The target was S-adenosylmethionine decarboxylase proenzyme from Archaea.

Target sequence: MESTMLKIKQLLVDLYGCRADLDDDELLQRVLEEAAEKAGSTVVNRLVHRFHPVGVSVFLILAETHISIQTWPEHDYAAVDIFVCGEGNDPSAAWEVIRERLEPESHEIKEITRSIGERRA

Starting binder sequence: QNLDYPIGGLTLAEVEKIGDEIGARAEELSLDELVAAIRENSDDNPLVFHFHHLKVLAAVPPPKRLEFHLKMLDAYVEFMEERNQ

Structure prediction before any mutation:
Amino acid sequence: MESTMLKIKQLLVDLYGCRADLDDDELLQRVLEEAAEKAGSTVVNRLVHRFHPVGVSVFLILAETHISIQTWPEHDYAAVDIFVCGEGNDPSAAWEVIRERLEPESHEIKEITRSIGERRA
Amino acid sequence: QNLDYPIGGLTLAEVEKIGDEIGARAEELSLDELVAAIRENSDDNPLVFHFHHLKVLAAVPPPKRLEFHLKMLDAYVEFMEERNQ
Repeated sequence: MESTMLKIKQLLVDLYGCRADLDDDELLQRVLEEAAEKAGSTVVNRLVHRFHPVGVSVFLILAETHISIQTWPEHDYAAVDIFVCGEGNDPSAAWEVIRERLEPESHEIKEITRSIGERRA
Repeated sequence: QNLDYPIGGLTLAEVEKIGDEIGARAEELSLDELVAAIRENSDDNPLVFHFHHLKVLAAVPPPKRLEFHLKMLDAYVEFMEERNQ
């Protein structure tokens, strides 16, 4: 049996016309923690930064990966990074939570496929 | 002391300090130069890349932050694809 690299998908999402309060760092933390839970991931640490004059970044550190959001309330715009791994983890479930809670008018998704596993060399 | 990142021997505080040093040059460097500096200091680690992004973004003048972010997204995609090669 050959060693196989685990393929996982990372979602980079641009959210436009968000109706949620994108300057509310407590809301954004709750949204991302709910998203991590729905994706089946355990949060091991978190970083929160409030920008001047407005805007928030939240990074949830998962065992080997992350989920993050950066917001521009003045443009009703948010940028989301969903990178989860492990059997049973579901980045689409995390995305669904974030889309529902932030209420964007539209979005664009870029998918990056990662190969995780033993590599020689 | 929660989780040590796999960041080549640097603590989170040291990573943030590097990001602050890059950000201190935000008015001197073009946006493309800031992106390049972040990439050169990320040690093939996506989390380090994001921390530098966060610190430098805070130093970029507000009217230019969105443009910088969009350039960072393009650079991040390229950065991640290179790691997959």

All structures and binding changes described here are computational predictions, not experimental observations.

## Mutant 1

Two substitutions were made in binder helix 4: His69 to Val and Tyr76 to Ser. His69 had hydrogen-bonded to target Gln70 and rested against Trp72 and Ala79, while Tyr76 had hydrogen-bonded to target Gln10 and touched Leu12. Predicted binding was reduced, and the starting design remained the current lead. The mutant could not be placed reliably on the target, possibly because the smaller side chains sacrificed both packing and hydrogen bonds.

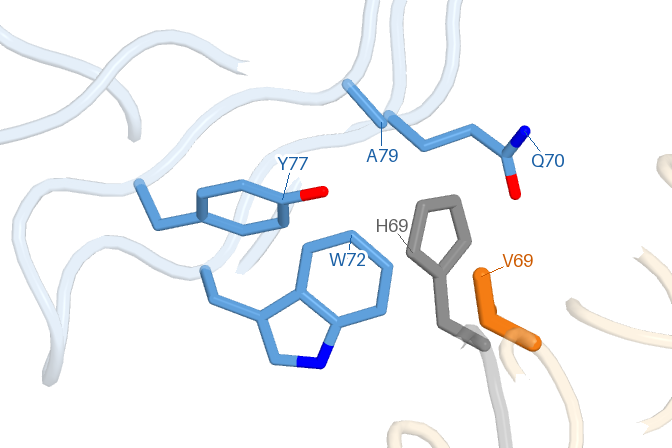
Binder His69 to Val near target Gln70, Trp72 and Ala79, with the old side chain gray, the new one orange and target residues blue. These views use one predicted model apiece and draw its polar contacts as dashes; the text follows the consensus of the predictions, so the two can differ.

## Mutant 2

Binder His50, in helix 3, was changed to Ser. It had contacted target Phe59 and hydrogen-bonded to His66 and Asp81. The mutant ranked higher and became the current lead. Serine kept only the Phe59 contact in this model, suggesting that histidine had crowded the site despite its hydrogen bonds.

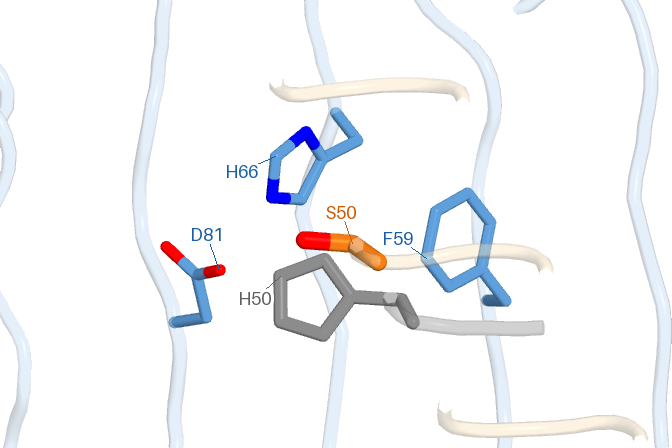
Binder His50 to Ser beside target Phe59, His66 and Asp81.

## Mutant 3

Binder Leu3 to Asp was paired with His53 to Tyr. The original residues had only grazed target Asn45 and Gln70, respectively. Predicted binding was essentially unchanged, and neither substitution was kept. Tyr53 lay more fully against Gln70, without evident benefit, while Asp3 stayed marginal.

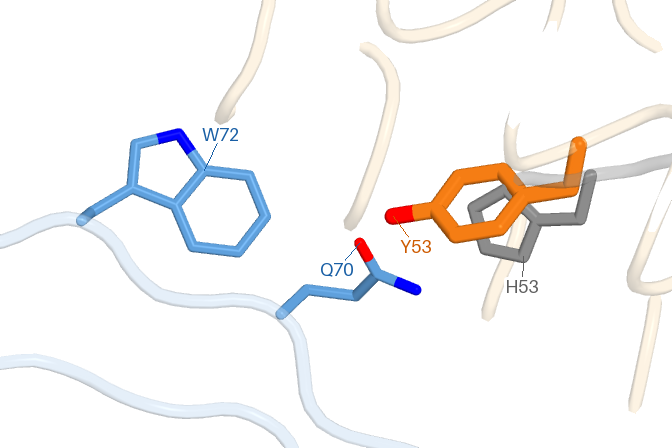
Binder His53 to Tyr near target Gln70 and Trp72.

## Mutant 4

Binder Asn2, a loop residue then lacking a consistent target partner, was changed to Ser. The predicted effect was neutral, and the current lead stood. Serine found no partner either.

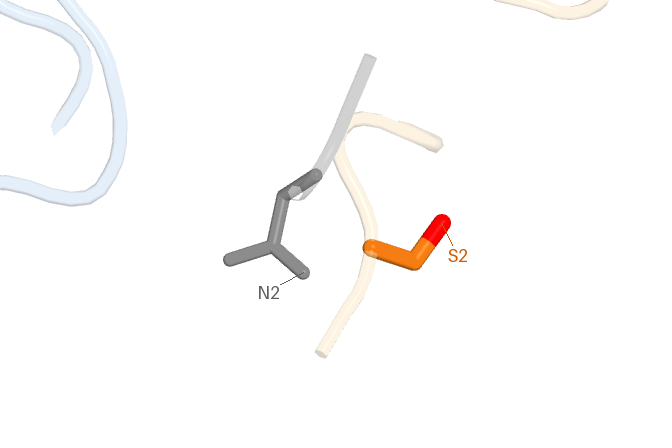
Binder Asn2 to Ser, with the old binder overlaid on the new pose and no target residue nearby.

## Mutant 5

Binder Tyr76, which hydrogen-bonded to target Gln10 and leaned on Ile112, was changed to Phe. The mutant was predicted to bind much more weakly and was discarded. Its placement was uncertain, but phenylalanine lacks only the hydroxyl, which implicated the bond to Gln10.

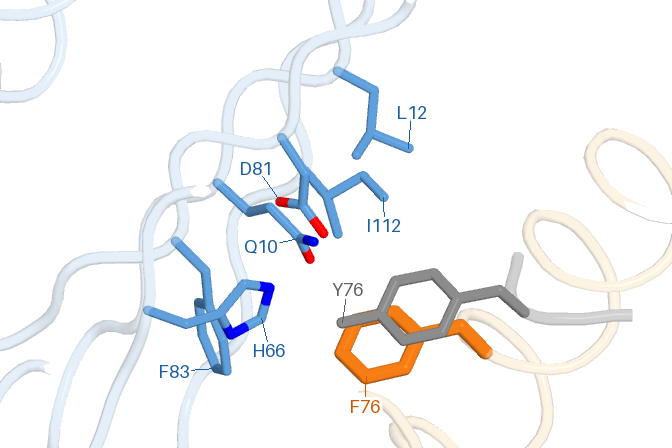
Binder Tyr76 to Phe near target Gln10, Leu12 and Ile112.

## Mutant 6

In helix 3, binder Leu54 was changed to Phe. The leucine had sat against target Leu47 and Phe59. Predicted binding was greatly improved, making this the current lead. The ring kept both contacts and also reached target Val48, His49 and Ser57, probably covering the strand surface more completely. Binder Arg65 lost its hydrogen bond to the target His52 backbone, apparently an affordable cost.

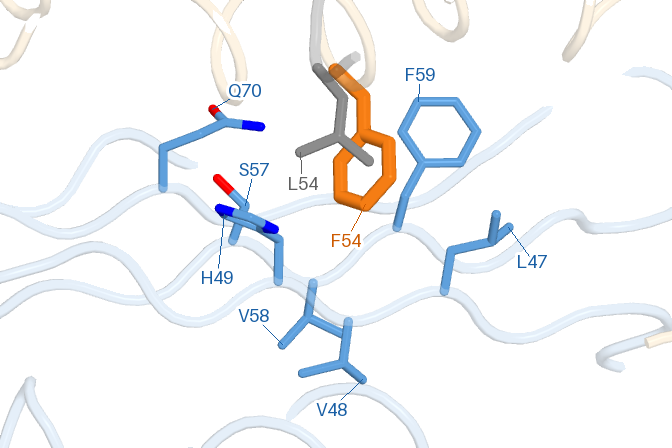
Binder Leu54 to Phe among target Leu47, Val48, His49, Ser57 and Phe59.

## Mutant 7

Binder Tyr5 to Trp was combined with Met80 to Gln. Tyr5 had touched target Val44 and hydrogen-bonded to the Ala63 backbone; Met80 had contacted target Ile112 and Arg114. The mutant ranked lower and was dropped. Trp5 lay instead against target Ile8 and Ile116, while Gln80 kept Ile112 and hydrogen-bonded to target Gln10. Binder Asn2 lost a backbone bond to target Asn45, so the larger ring may have displaced the loop, although either substitution could have been responsible.

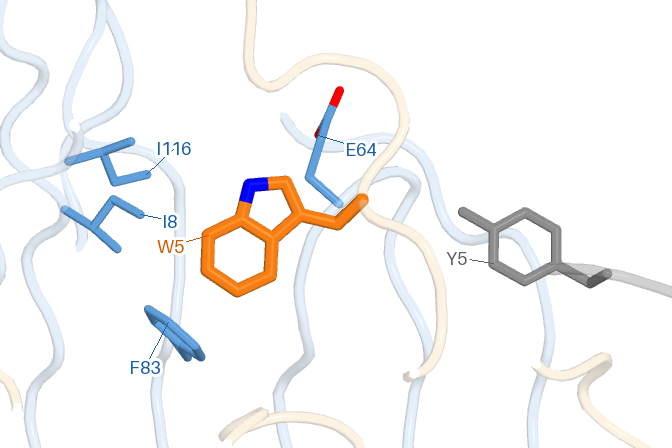
Binder Tyr5 to Trp near target Ile8 and Ile116, with the old binder overlaid on the new pose.

## Mutant 8

This mutant carried binder His69 to Pro and Val77 to Glu. His69 had nestled against target Gln70, Trp72 and Ala79, and Val77 against Lys110. It was a much poorer predicted binder and was not retained. Pro69 touched only Trp72, while Glu77 formed a salt bridge with Lys110. Proline probably distorted helix 4 as well as removing packing, though its effect was not isolated.

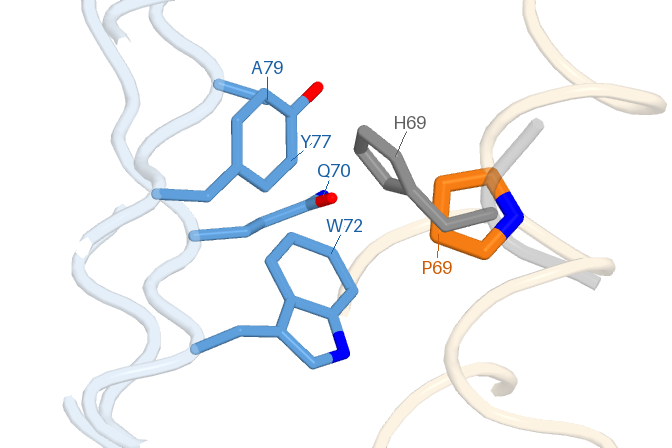
Binder His69 to Pro beside target Gln70, Trp72 and Ala79.

## Mutant 9

Binder Asn84, which hydrogen-bonded to the target Thr113 backbone and contacted Arg114, was changed to Gly. The mutant ranked about level with the current lead, which was kept. Glycine merely brushed Arg114, suggesting that these contacts at the end of helix 4 contributed little.

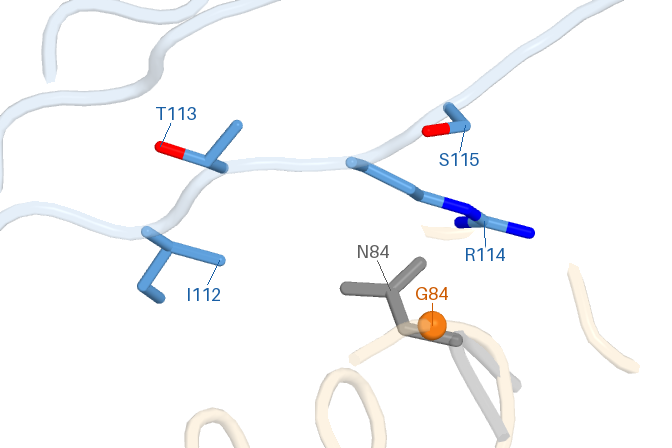
Binder Asn84 to Gly near target Thr113 and Arg114.

## Mutant 10

Binder Tyr76 to Phe was combined with Val77 to Arg. Tyr76 had engaged target Gln10 and Ile112, and Val77 had touched Lys110. The predicted effect was strongly negative, and both were discarded. Phe76 preserved the packing but not the hydrogen bond, again implicating the hydroxyl. Arg77 made no lasting contact and may have been repelled by Lys110.

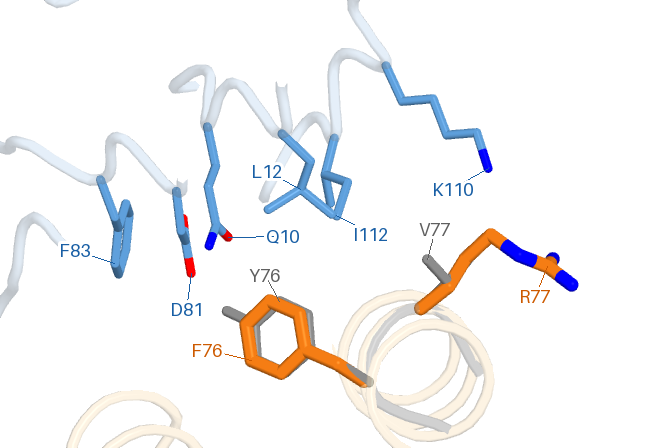
Binder Tyr76 to Phe and Val77 to Arg near target Gln10, Lys110 and Ile112.

## Mutant 11

Binder Arg65, lying against target Phe51, was changed to Trp. Predicted binding was sharply reduced, so arginine stayed. Tryptophan still met Phe51, but binder Leu66 and His69 lost contact with target Tyr77 and Gln70, respectively. The rigid ring may have nudged this part of helix 4 outward.

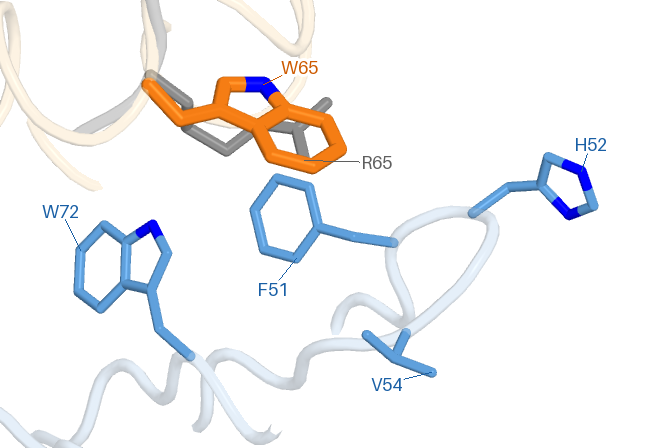
Binder Arg65 to Trp beside target Phe51, His52 and Trp72.

## Mutant 12

Binder Phe54 to Ser was paired with Val77 to Trp. Phe54 had covered the target patch around Leu47, His49 and Phe59; Val77 had met target Lys110. The mutant ranked far lower and was set aside. Ser54 only hydrogen-bonded to target Ser57, and Trp77 shifted to target Ile112. Given mutant 6, the lost aromatic packing was the likelier cause.

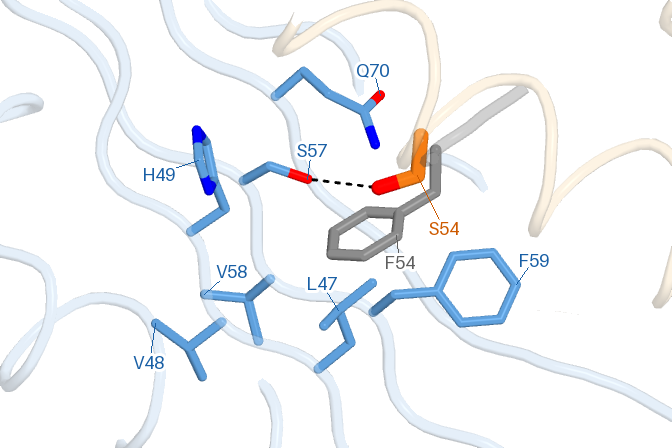
Binder Phe54 to Ser among target Leu47, His49, Ser57 and Phe59.

## Mutant 13

The binder substitutions were Phe51 to Ile and Leu73 to Arg. The phenylalanine had contacted target Leu47 and Phe59, whereas Leu73 had scarcely reached target Asp14. The mutant was predicted to bind more tightly and became the current lead. Ile51 kept only Phe59. Arg73 formed a salt bridge with Asp14, touched target Leu12 and hydrogen-bonded to the backbones of target Val13 and Val80. A polar partner for Asp14 plausibly helped, but neither substitution was tested alone.

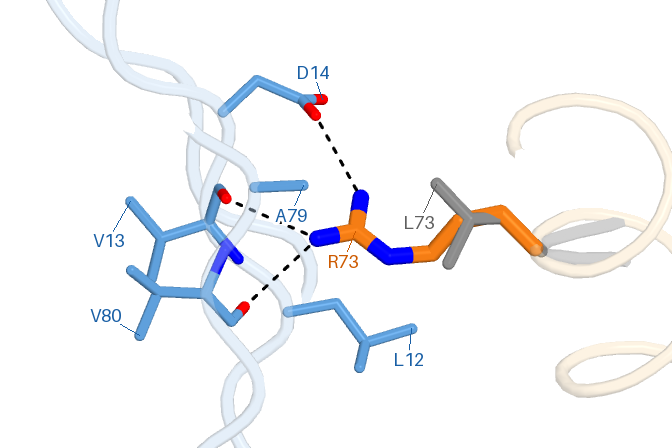
Binder Leu73 to Arg near target Leu12, Val13, Asp14 and Val80.

## Mutant 14

Binder Ile7, a loop residue skimming target Ile61, was changed to Leu. Predicted binding was about the same, and isoleucine was retained. Leucine had no persistent contact, and gains and losses elsewhere appeared to cancel.

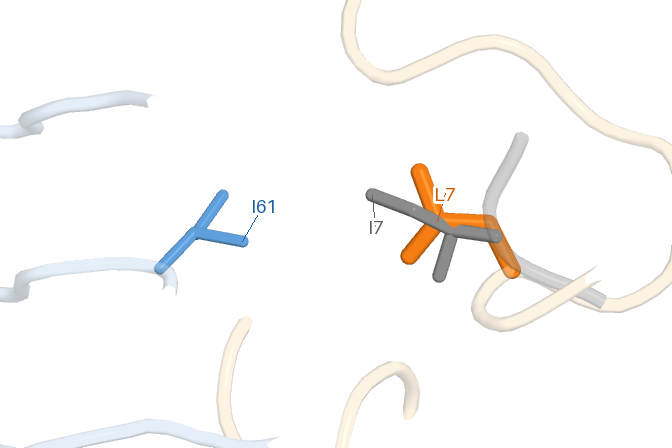
Binder Ile7 to Leu near target Ile61.

## Mutant 15

Binder Leu3, which had no stable target contact in the current lead, was changed to Ser. The predicted effect was negligible, and the substitution was not adopted. Serine only grazed target Asn45, consistent with a peripheral position. A hydrogen bond that binder Ser50 had by then formed with target His66 disappeared without apparent penalty.

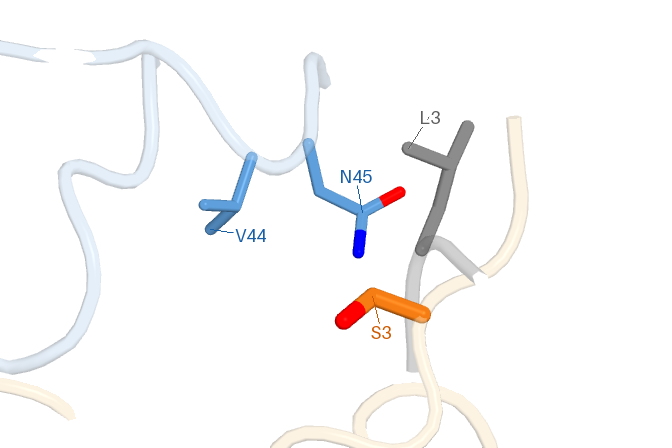
Binder Leu3 to Ser near target Val44 and Asn45.

## Mutant 16

Binder Glu16 to Leu, in helix 1, accompanied Arg83 to Leu, in helix 4. Glu16 had made glancing contact with target Leu47, and Arg83 had sat near the likewise positive target Arg114. This was a better predicted binder and became the current lead. Leu16 settled against target Leu47 in place of binder Leu12, Leu83 hardly touched Arg114, and binder Asn2 and Tyr5 regained hydrogen bonds to target Asn45 and Ala63. Hydrophobic packing, relief of repulsion, or both could explain the gain.

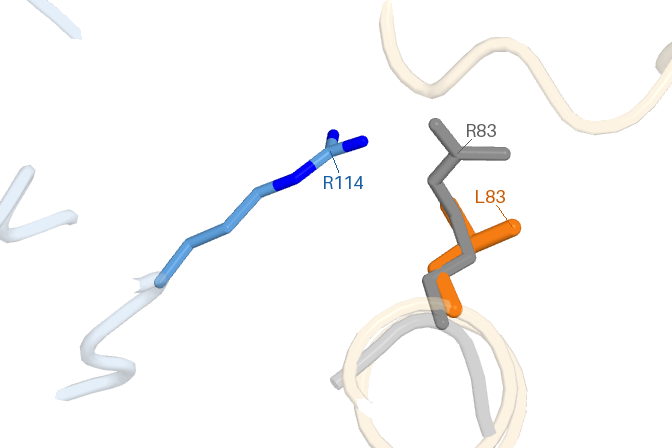
Binder Arg83 to Leu beside target Arg114.

## Mutant 17

Binder Gln1 to Asn was combined with Arg73 to Gln. Gln1 had brushed target Asn45 and Arg46; Arg73 had engaged target Leu12, Val13, Asp14 and Val80. Predicted binding was effectively unchanged, and neither was carried forward. Asn1 contacted Asn45 and hydrogen-bonded to the Arg46 backbone, while Gln73 hydrogen-bonded only to Asp14. A neutral partner for Asp14 may therefore suffice, unless Asn1 offset a loss.

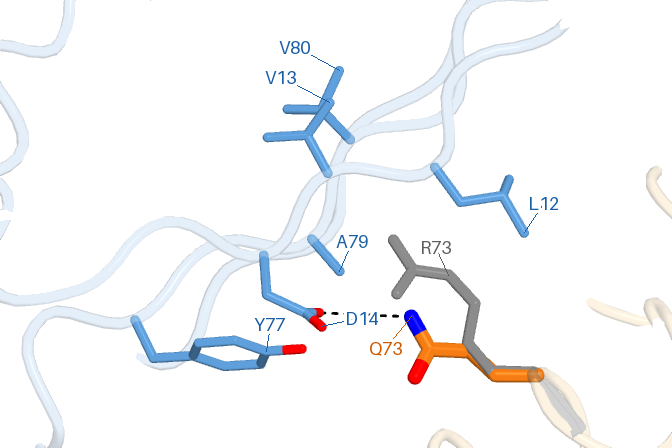
Binder Arg73 to Gln near target Leu12, Val13, Asp14 and Val80.

## Final design and target preferences

Mutant 16 was the best design and ranked far higher than the start. It carried Glu16 to Leu, His50 to Ser, Phe51 to Ile, Leu54 to Phe, Leu73 to Arg and Arg83 to Leu.

Final binder sequence: QNLDYPIGGLTLAEVLKIGDEIGARAEELSLDELVAAIRENSDDNPLVFSIHHFKVLAAVPPPKRLEFHLKMRDAYVEFMEELNQ

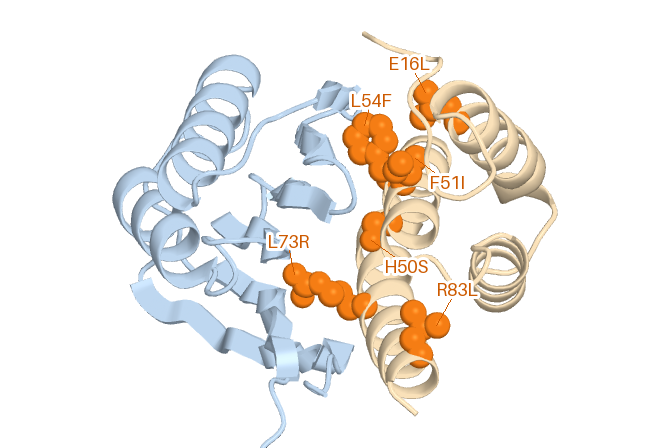
The final complex, with the target pale blue, the binder pale orange and side chains that differ from the start as orange spheres.

In the confidently modelled final interface, binder helices 3 and 4 lay across the target's strands. The predictions most clearly favored Phe at binder position 54, covering the patch around target Leu47 and Phe59, and Tyr at 76, offering a hydroxyl to target Gln10. They also favored a small Ser at 50 and Arg over Trp at 65. Paired substitutions gave less direct support for His at 69, a hydrogen-bond donor at 73 facing target Asp14, a hydrophobic residue at 16 and an uncharged one at 83.

The predictions argued against shrinking binder residue 54, removing the hydroxyl at 76 or placing a bulky ring at 65. More tentatively, they disfavored proline within helix 4, Trp at binder position 5, and positive charge beside target Lys110 or Arg114.